# Minibinder mutations against an actinomycete HD domain-containing protein

Target sequence: MDASNLQIADEIEVSTDLVRAALDHAFRELGGDTTGHDLDHVLRVFRMARKLANDEGADLQTVELIAALHDVKDFKFTGDEMSGAREARRWLLDQGADPELAELVAANVAGISFKGAGTRTLPLTLEGKCVQDADRLDALGAIGIARCFTYGGSKGRVIHDPSVPVEHHETTTQYLSHQGTSINHFYEKLLLLKDRLNTGSAVKIAEGRHEFMKAYLERFNAEWESFA

Starting binder, 88 residues: MKLKDFSEEELDFAFKIYFLLIRYLKELKKGDPSKFKFTEEDKKNHSEEEQKDFIEELKIYNKIKDPDEEFDFVIDYLIKVLKKRREK

The predicted pose of the binder on its target:
């Protein structure tokens, strides 16, 4: 184990030794040179998911395991929507976890990964809902803004181009969105996330983050037009 | 054919089957599948043939020792059920 990853895992509050091991596993799998900052995302989601679990009365250990493992071998890295669930399940069974816990974590990891187009969400338990909400919350607010531009830059997107229309991508064939802008991503996805949250506890947190993003965009537009 | 090739509605149904597996494991711990009881809600979601097939698939599932083969079996079963529903 990388010493820096181990120290980070040791500083995070966890409910059980199994959860500690799950974080260590995730840090090893995600701690590559090009993805070092992804560990911070995992930690923010983990902490937020714990908070939501407590507020919602979800099973804390289950929430923690889903949060720790949900990004390991994820679809966006493998092209296989079941790879994250497979890895989480196999790892938990190898650790001696009860089969029903391993399957429950796997089902929620798979459900989080299967984000279909349209308004329907795939079925999640309360624990999976807490993690999905925590993950969505990390795309909102001040950090969400920073993440939006960092990602856009990595994909060669311009910051803003008013001539590029906002598009709502419902299929993979809309993949042509390489022409999209970072500002358009706010309207295409980020400003819609508040209305897609599962838990009342997450909605309350999202209200402030959502309003912060709206204020940011208002100021951005004013500066873009040289009014401010 | 892979799970990603099915509609959101079809995947929603597949997850209902997967949650049946989870409840079986929680209640019976890989014990005799014939003792698994379907709730009234399950009976609304799953035909008598599907209920019978689920029990038989659990008997096969219980014999698989390799976790990756076990997961492959579950995925293949979900796909099989979805394909069969498309034919009705």
């Amino acid at each position: 184990m990388d010493a820096s990853n181990l120290q980070i895992a040791d500083e995070i509050e966890v409910s059980t030794d199994l959860v500690r091991a799950a974080l260590d596993h995730a840090f090893r799998e995600l701690g590559g040179d090009t993805t070092g900052h992804d560990l911070d995302h995992v930690l923010r989601v983990f902490r937020m998911a714990r908070k939501l679990a407590n507020d919602e009365g979800a099973d804390l250990q289950t929430v923690e395991l889903i949060a720790a493992l949900h990004d390991v071998k994820d679809f966006k890295f493998t092209g296989d929507e079941m790879s994250g669930a497979r890895e989480a399940r196999r790892w938990l069974l190898d650790q001696g976890a009860d089969p029903e816990l391993a399957e429950l974590v796997a089902a929620n990891v798979a459900g989080i990964s299967f984000k279909g187009a349209g308004t329907r969400t795939l079925p999640l338990t309360l624990e999976g809902k807490c993690v999905q909400d925590a993950d969505r919350l990390d795309a909102l607010g001040a950090i969400g803004i920073a993440r939006c531009f960092t990602y856009g830059g990595s994909k060669g997107r311009v910051i803003h181009d008013p001539s590029v229309p906002v598009e709502h991508h419902e299929t993979t064939t809309q993949y042509l969105s390489h022409q999209g802008t970072s500002i358009n991503h706010f309207y295409e996805k980020l400003l819609l996330l508040k209305d897609r949250l599962n838990t009342g506890s997450a909605v309350k947190i999202a209200e402030g983050r959502h309003e912060f993003m709206k204020a940011y965009l208002e100021r951005f537009n004013a500066e873009w037009e040289s009014f401010a | 054919m892979k799970l990603k090739d099915f509609s959101e509605e079809e995947l929603d149904f597949a997850f209902k089957i997967y949650f049946l597996l989870i409840r079986y494991l929680k209640e019976l711990k890989k014990g005799d599948p014939s003792k698994f009881k379907f709730t009234e809600e399950d009976k609304k979601n799953h035909s008598e043939e599907e209920q019978k097939d689920f029990i038989e698939e659990l008997k096969i599932y219980n014999k698989i020792k390799d976790p990756d083969e076990e997961f492959d079996f579950v995925i293949d079963y979900l796909i099989k059920v979805l394909k069969k529903r498309r034919e009705k």

The site on this HD domain-containing protein has an acidic and greasy helical patch (E100, E103, L104, A107), an arginine-rich helix (M82, R86, R89, R90), and loops carrying E81, F114 and R120 to T125. The binder starts with helix 1 along the patch and loops, helix 4 against the arginines, and its N-terminus beside target E81. All structures and outcomes here come from prediction, and none has been measured.

## Y18->Q

Binder Y18 hydrogen-bonds to target E103 and lies against E103 and A107. Y18->Q is predicted to fall far behind the starting design. The variant has no reliable pose. Glutamine can donate a hydrogen bond but has less reach and surface than tyrosine, which may matter in this background.

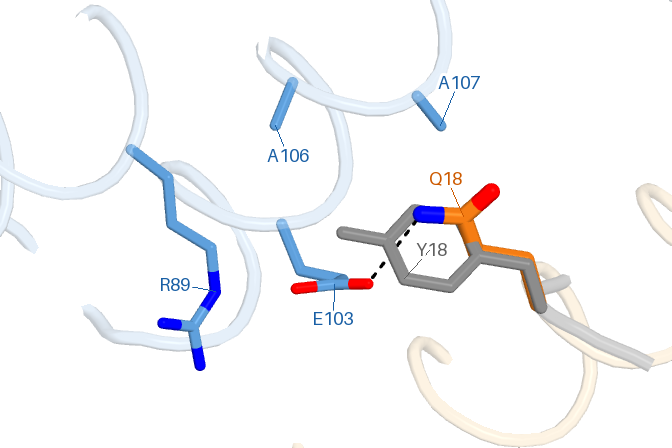
Y18->Q near target R89, E103, A106 and A107, with the old side chain gray, the new one orange and target residues blue. Each close-up shows one of several predicted models, with close polar atoms joined by dashes; the text follows the consensus of the predictions, so the two can differ.

## I22->F/E70->Q

Binder I22 rests on target E103 and L104, while binder E70 forms a salt bridge with R89 but sits near the like-charged E103. With both mutations, the predicted hold on the target stays about level, and neither is kept. F22 touches E100 and L104, and Q70 hydrogen-bonds to R89. Losing the salt bridge may be offset by relief from repulsion.

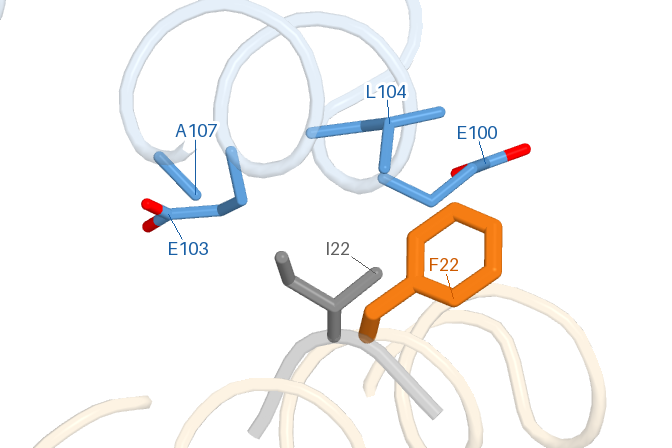
I22->F with target E100, E103, L104 and A107.

## Y18->F/L25->E

Binder Y18 donates its hydroxyl hydrogen to target E103, and binder L25 covers P99, E100 and E103. Bearing Y18->F/L25->E, the binder is expected to bind much less strongly. No dependable pose emerges. A new carboxylate beside two target glutamates is a plausible cause, though the lost hydroxyl may contribute.

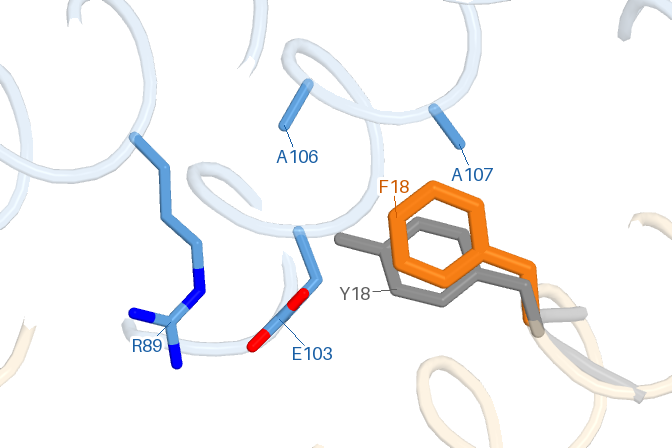
Y18->F with target R89, E103, A106 and A107.

## E70->I/F71->L

In binder helix 4, E70 pairs with target R89, and F71 lies across M82, R86 and R89. Modelling suggests a large loss of affinity for E70->I/F71->L. Its placement is uncertain. The pair removes both a charge partner and a flat ring suited to lying against arginines, and their effects cannot be separated.

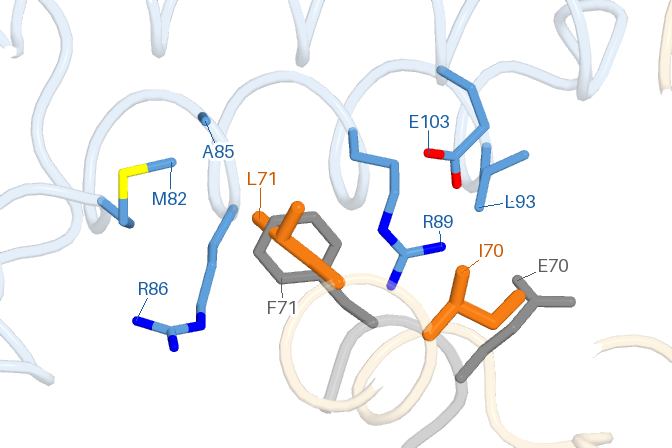
E70->I/F71->L with target M82, A85, R86, R89, L93 and E103.

## L11->I/L25->A

Binder L11 contacts target F114 and L122, and binder L25 sits over P99, E100 and E103. The computed result for this pair is weaker binding. I11 keeps both partners, but A25 only grazes E100. Binder Y18 also loses its hydrogen bond to E103, although helix 1 gains contacts with the target loops. The shortened side chain at 25 seems the likelier cause.

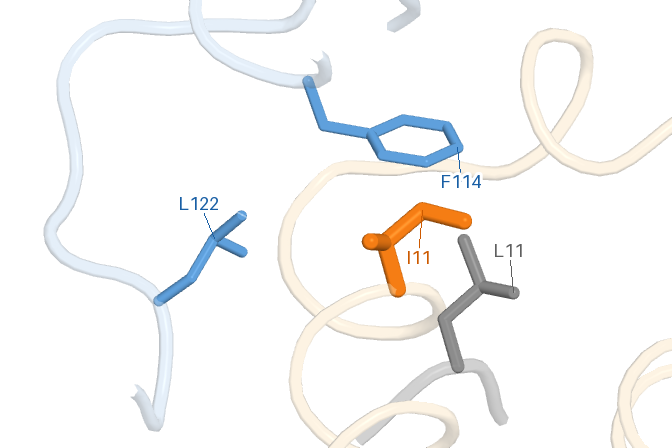
L11->I with target F114 and L122.

## Y61->F

Y61, in binder helix 3, hydrogen-bonds to target E103. The Y61->F variant is predicted to bind better and becomes the best design so far. F61 only brushes R89 and E103, while binder F15 gains contact with A107 and binder P67 with R90. Burying a hydroxyl costs it its bonds to water, so this one may have contributed little, and removing it may let the helices settle closer.

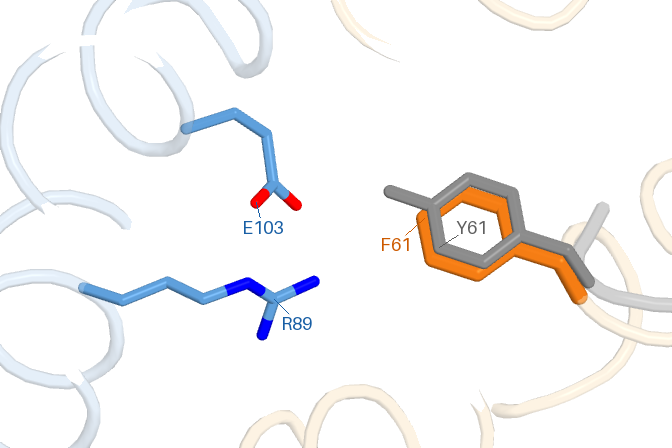
Y61->F with target R89 and E103.

## I22->F/K37->E

Binder I22 lies on target E103 and L104, whereas K37, in a binder loop, has no lasting target contact. This variant is predicted to trail the best design so far by a wide margin, and it has no trustworthy pose. F22 was tolerated earlier, so its bulk alone is an insufficient explanation. The charge reversal, the F61 background or the absence of Q70 could each matter.

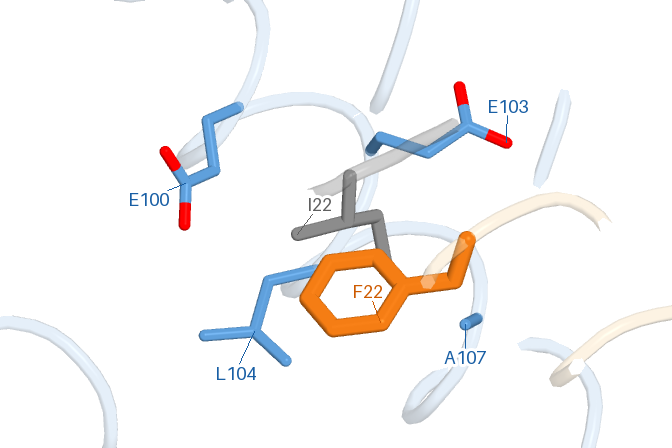
I22->F with target E100, E103, L104 and A107.

## K29->R

Binder K29, just past helix 1, forms a salt bridge with target E100. With K29->R, the predicted hold loosens sharply. No reliable pose is found even though the charge is preserved. The broad guanidinium group may fit less well than lysine's compact amine, but the contacts do not establish this.

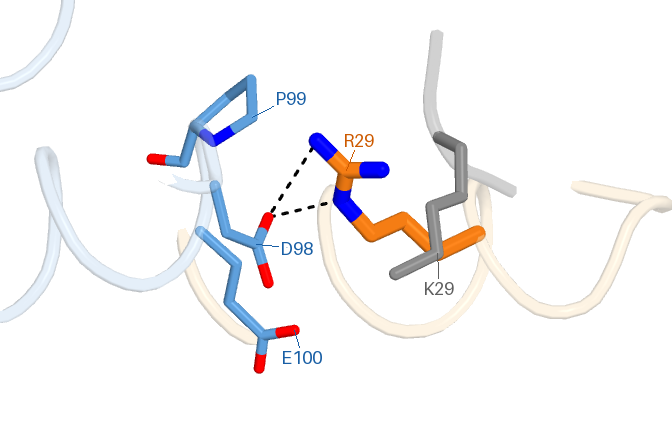
K29->R with target D98, P99 and E100.

## L11->S

In the best design so far, binder L11 rests against target L122. Bearing L11->S, the binder is expected to bind far less strongly. S11 makes only glancing contact with R120 and L122. Isoleucine preserved the packing here earlier, so the position probably needs a sizeable hydrophobic side chain.

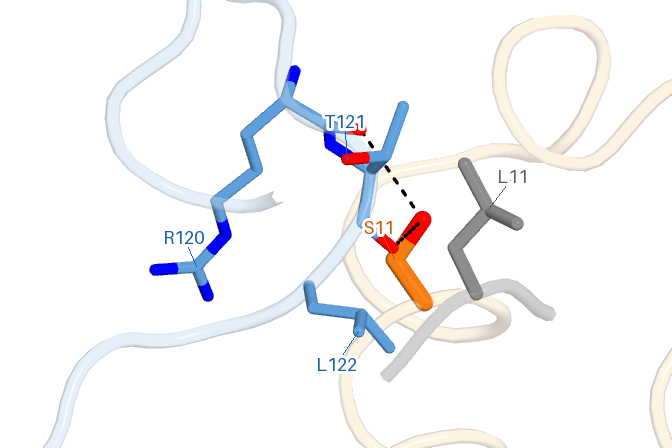
L11->S with target R120, T121 and L122.

## L25->V/K29->L

Binder L25 covers target P99, E100 and E103, and binder K29 pairs with E100. Modelling suggests a steep drop in affinity for L25->V/K29->L, with no convincing pose. Valine is shorter and less comfortable in a helix, and leucine cannot form a salt bridge. Either could weaken this end of the interface.

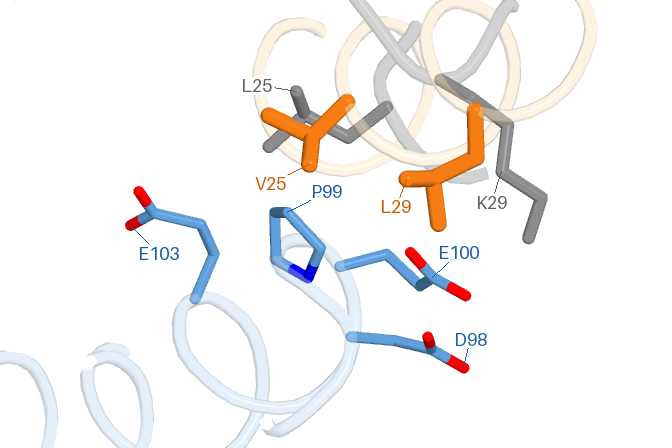
L25->V/K29->L, laid onto the earlier design's pose, with target D98, P99, E100 and E103.

## E8->T/D72->W

Binder E8 lightly touches target T119, R120 and T121, and binder D72 forms a salt bridge with R86. The computed result for this pair is a major impairment. T8 only grazes R120, and W72 lies against R86. The binder shifts, losing its P67 contact with R90 and its E70 packing on R89. Removing two acids that face arginines probably costs more than the new ring returns.

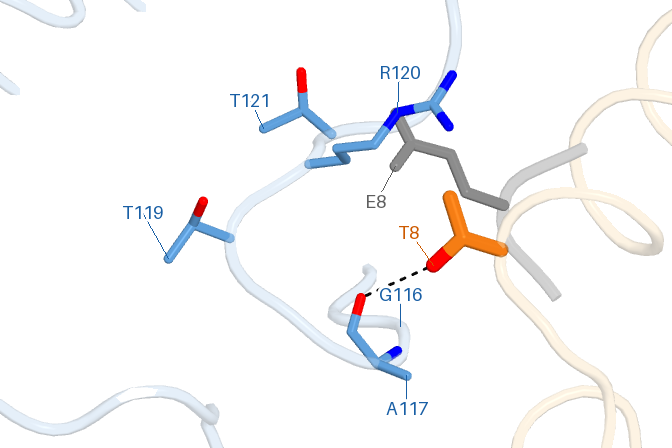
E8->T with target G116, A117, T119, R120 and T121.

## D68->W

Binder D68 now sits against target R86 and R90. The D68->W variant is predicted to bind much worse, and its position on the target is unresolved. A small acid suits the space by two arginines, whereas tryptophan removes the charge and may crowd them.

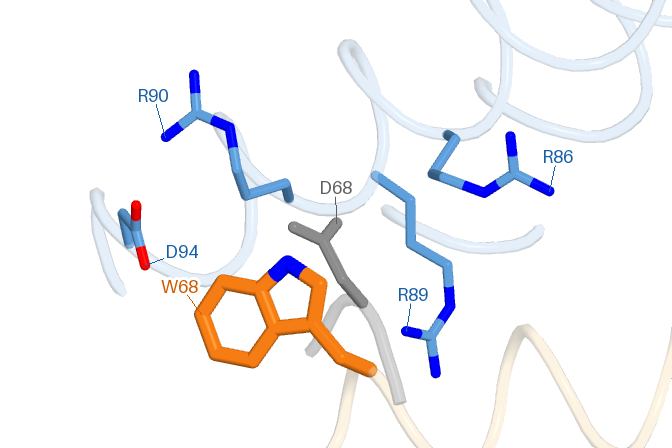
D68->W with target R86, R89, R90 and D94.

## K4->S/Y18->Q

Binder K4 touches target E81, while binder Y18 hydrogen-bonds to E103 and lies against A107. K4->S/Y18->Q is predicted to outperform the best design so far, and it takes that place with F61 retained.

S4 hydrogen-bonds to E81, makes backbone hydrogen bonds with E81 and R120, and touches F114. Q18 only skims E103 and A107. Elsewhere on the binder, E8 bonds to the T121 backbone, F15 reaches T125 and L21 meets E103, while L3 leaves M82. Y18->Q alone fared badly in the starting design, so its effect appears to depend on context. A small serine may let the N-terminus anchor closely enough to make Y18 dispensable, though F61 may also contribute.

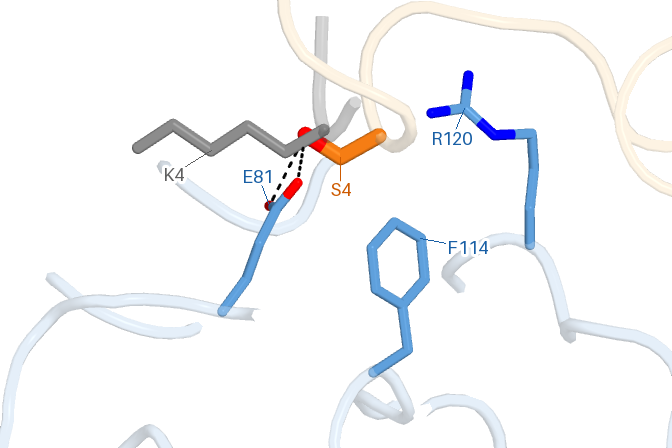
K4->S with target E81, F114 and R120.

## L21->P

Binder L21 lies against target E103 from within helix 1. With L21->P, the predicted hold becomes far looser. P21 has no persistent target contact, and binder E70 stops packing on R89. Proline lacks the backbone NH that a helix needs, so it probably distorts helix 1 as well as removing a contact.

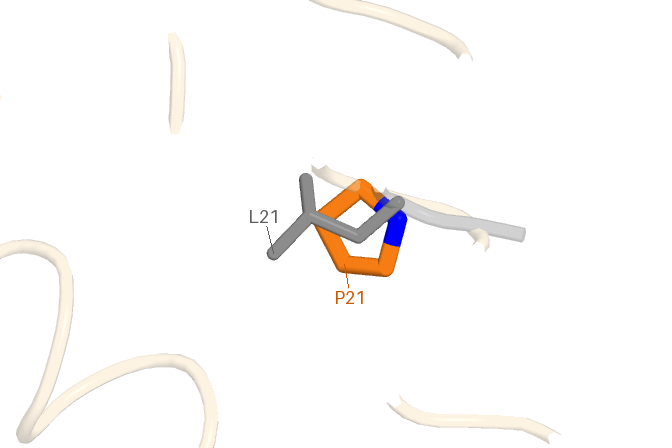
L21->P, with the old binder laid onto the new pose and no target residue close enough to draw.

## D5->E/D12->E

Binder D5 has no stable target contact, and binder D12 now only brushes P123. Bearing both mutations, the binder is expected to bind with about the same strength, and neither is kept. E5 and E12 behave like the aspartates they replace, although binder K29 gains contact with D98. Lengthening an acid at the margin of the interface apparently matters little.

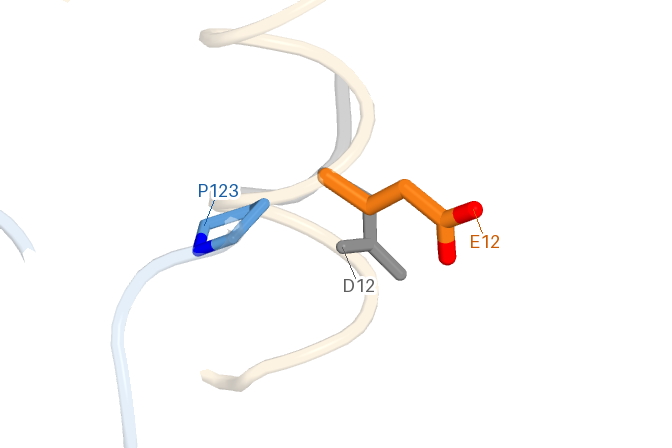
D12->E with target P123.

## E8->D/F19->M

Binder E8 lies against target R120 and hydrogen-bonds to the T121 backbone, and binder F19 touches L104 and T125. Modelling suggests a gain in affinity for E8->D/F19->M, and both mutations are kept. D8 retains the E8 contacts and adds a salt bridge with R120, while M19 touches only T125. Binder L3 regains M82 and makes a backbone hydrogen bond with E81. The shorter acid may meet R120 at a better angle, but neither mutation is tested alone.

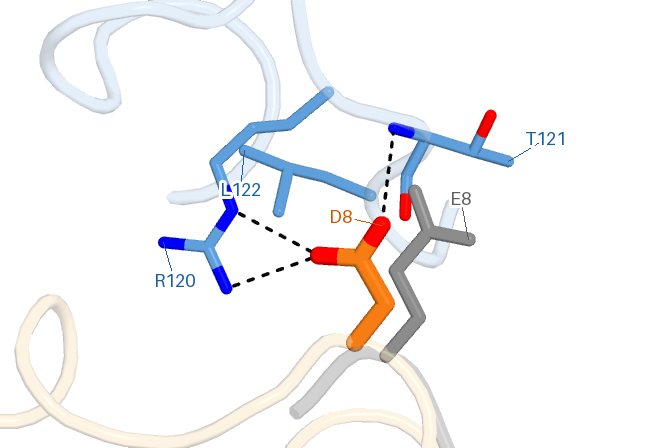
E8->D with target R120, T121 and L122.

## Final design

The best design overall carries K4->S/E8->D/Y18->Q/F19->M/Y61->F. It is predicted to bind far better than the start, with a confidently modelled interface.

Final sequence: MKLSDFSDEELDFAFKIQMLLIRYLKELKKGDPSKFKFTEEDKKNHSEEEQKDFIEELKIFNKIKDPDEEFDFVIDYLIKVLKKRREK

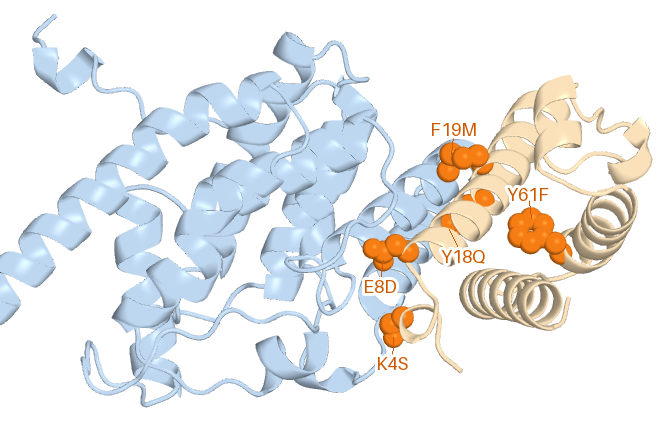
The final complex, with the target pale blue, the binder pale orange and side chains that differ from the start as orange spheres.

## What the target wants

The predictions favor a binder N-terminus held against target E81 and R120 by backbone hydrogen bonds, with a small polar residue at binder position 4 and a short acid at 8. Along helix 1, hydrophobic side chains at 11, 15, 19, 21, 22 and 25 cover the target from F114 and P123 across to L104 and P99. Lysine at 29 meets target D98 and E100. Target E103 does not appear to need tyrosine hydrogen bonds: phenylalanine is favored at binder position 61, and glutamine is tolerated at 18 alongside S4 and F61.

On helix 4, the predictions favor acids at 68 and 72 facing the target arginines, glutamate or possibly glutamine at 70, and F71 across M82, R86 and R89. They disfavor proline at 21, serine at 11, arginine at 29 and tryptophan at 68. On the less direct evidence of paired mutations, also avoid a shorter or acidic residue at 25, tryptophan at 72, and replacing E70 and F71 together with aliphatic residues.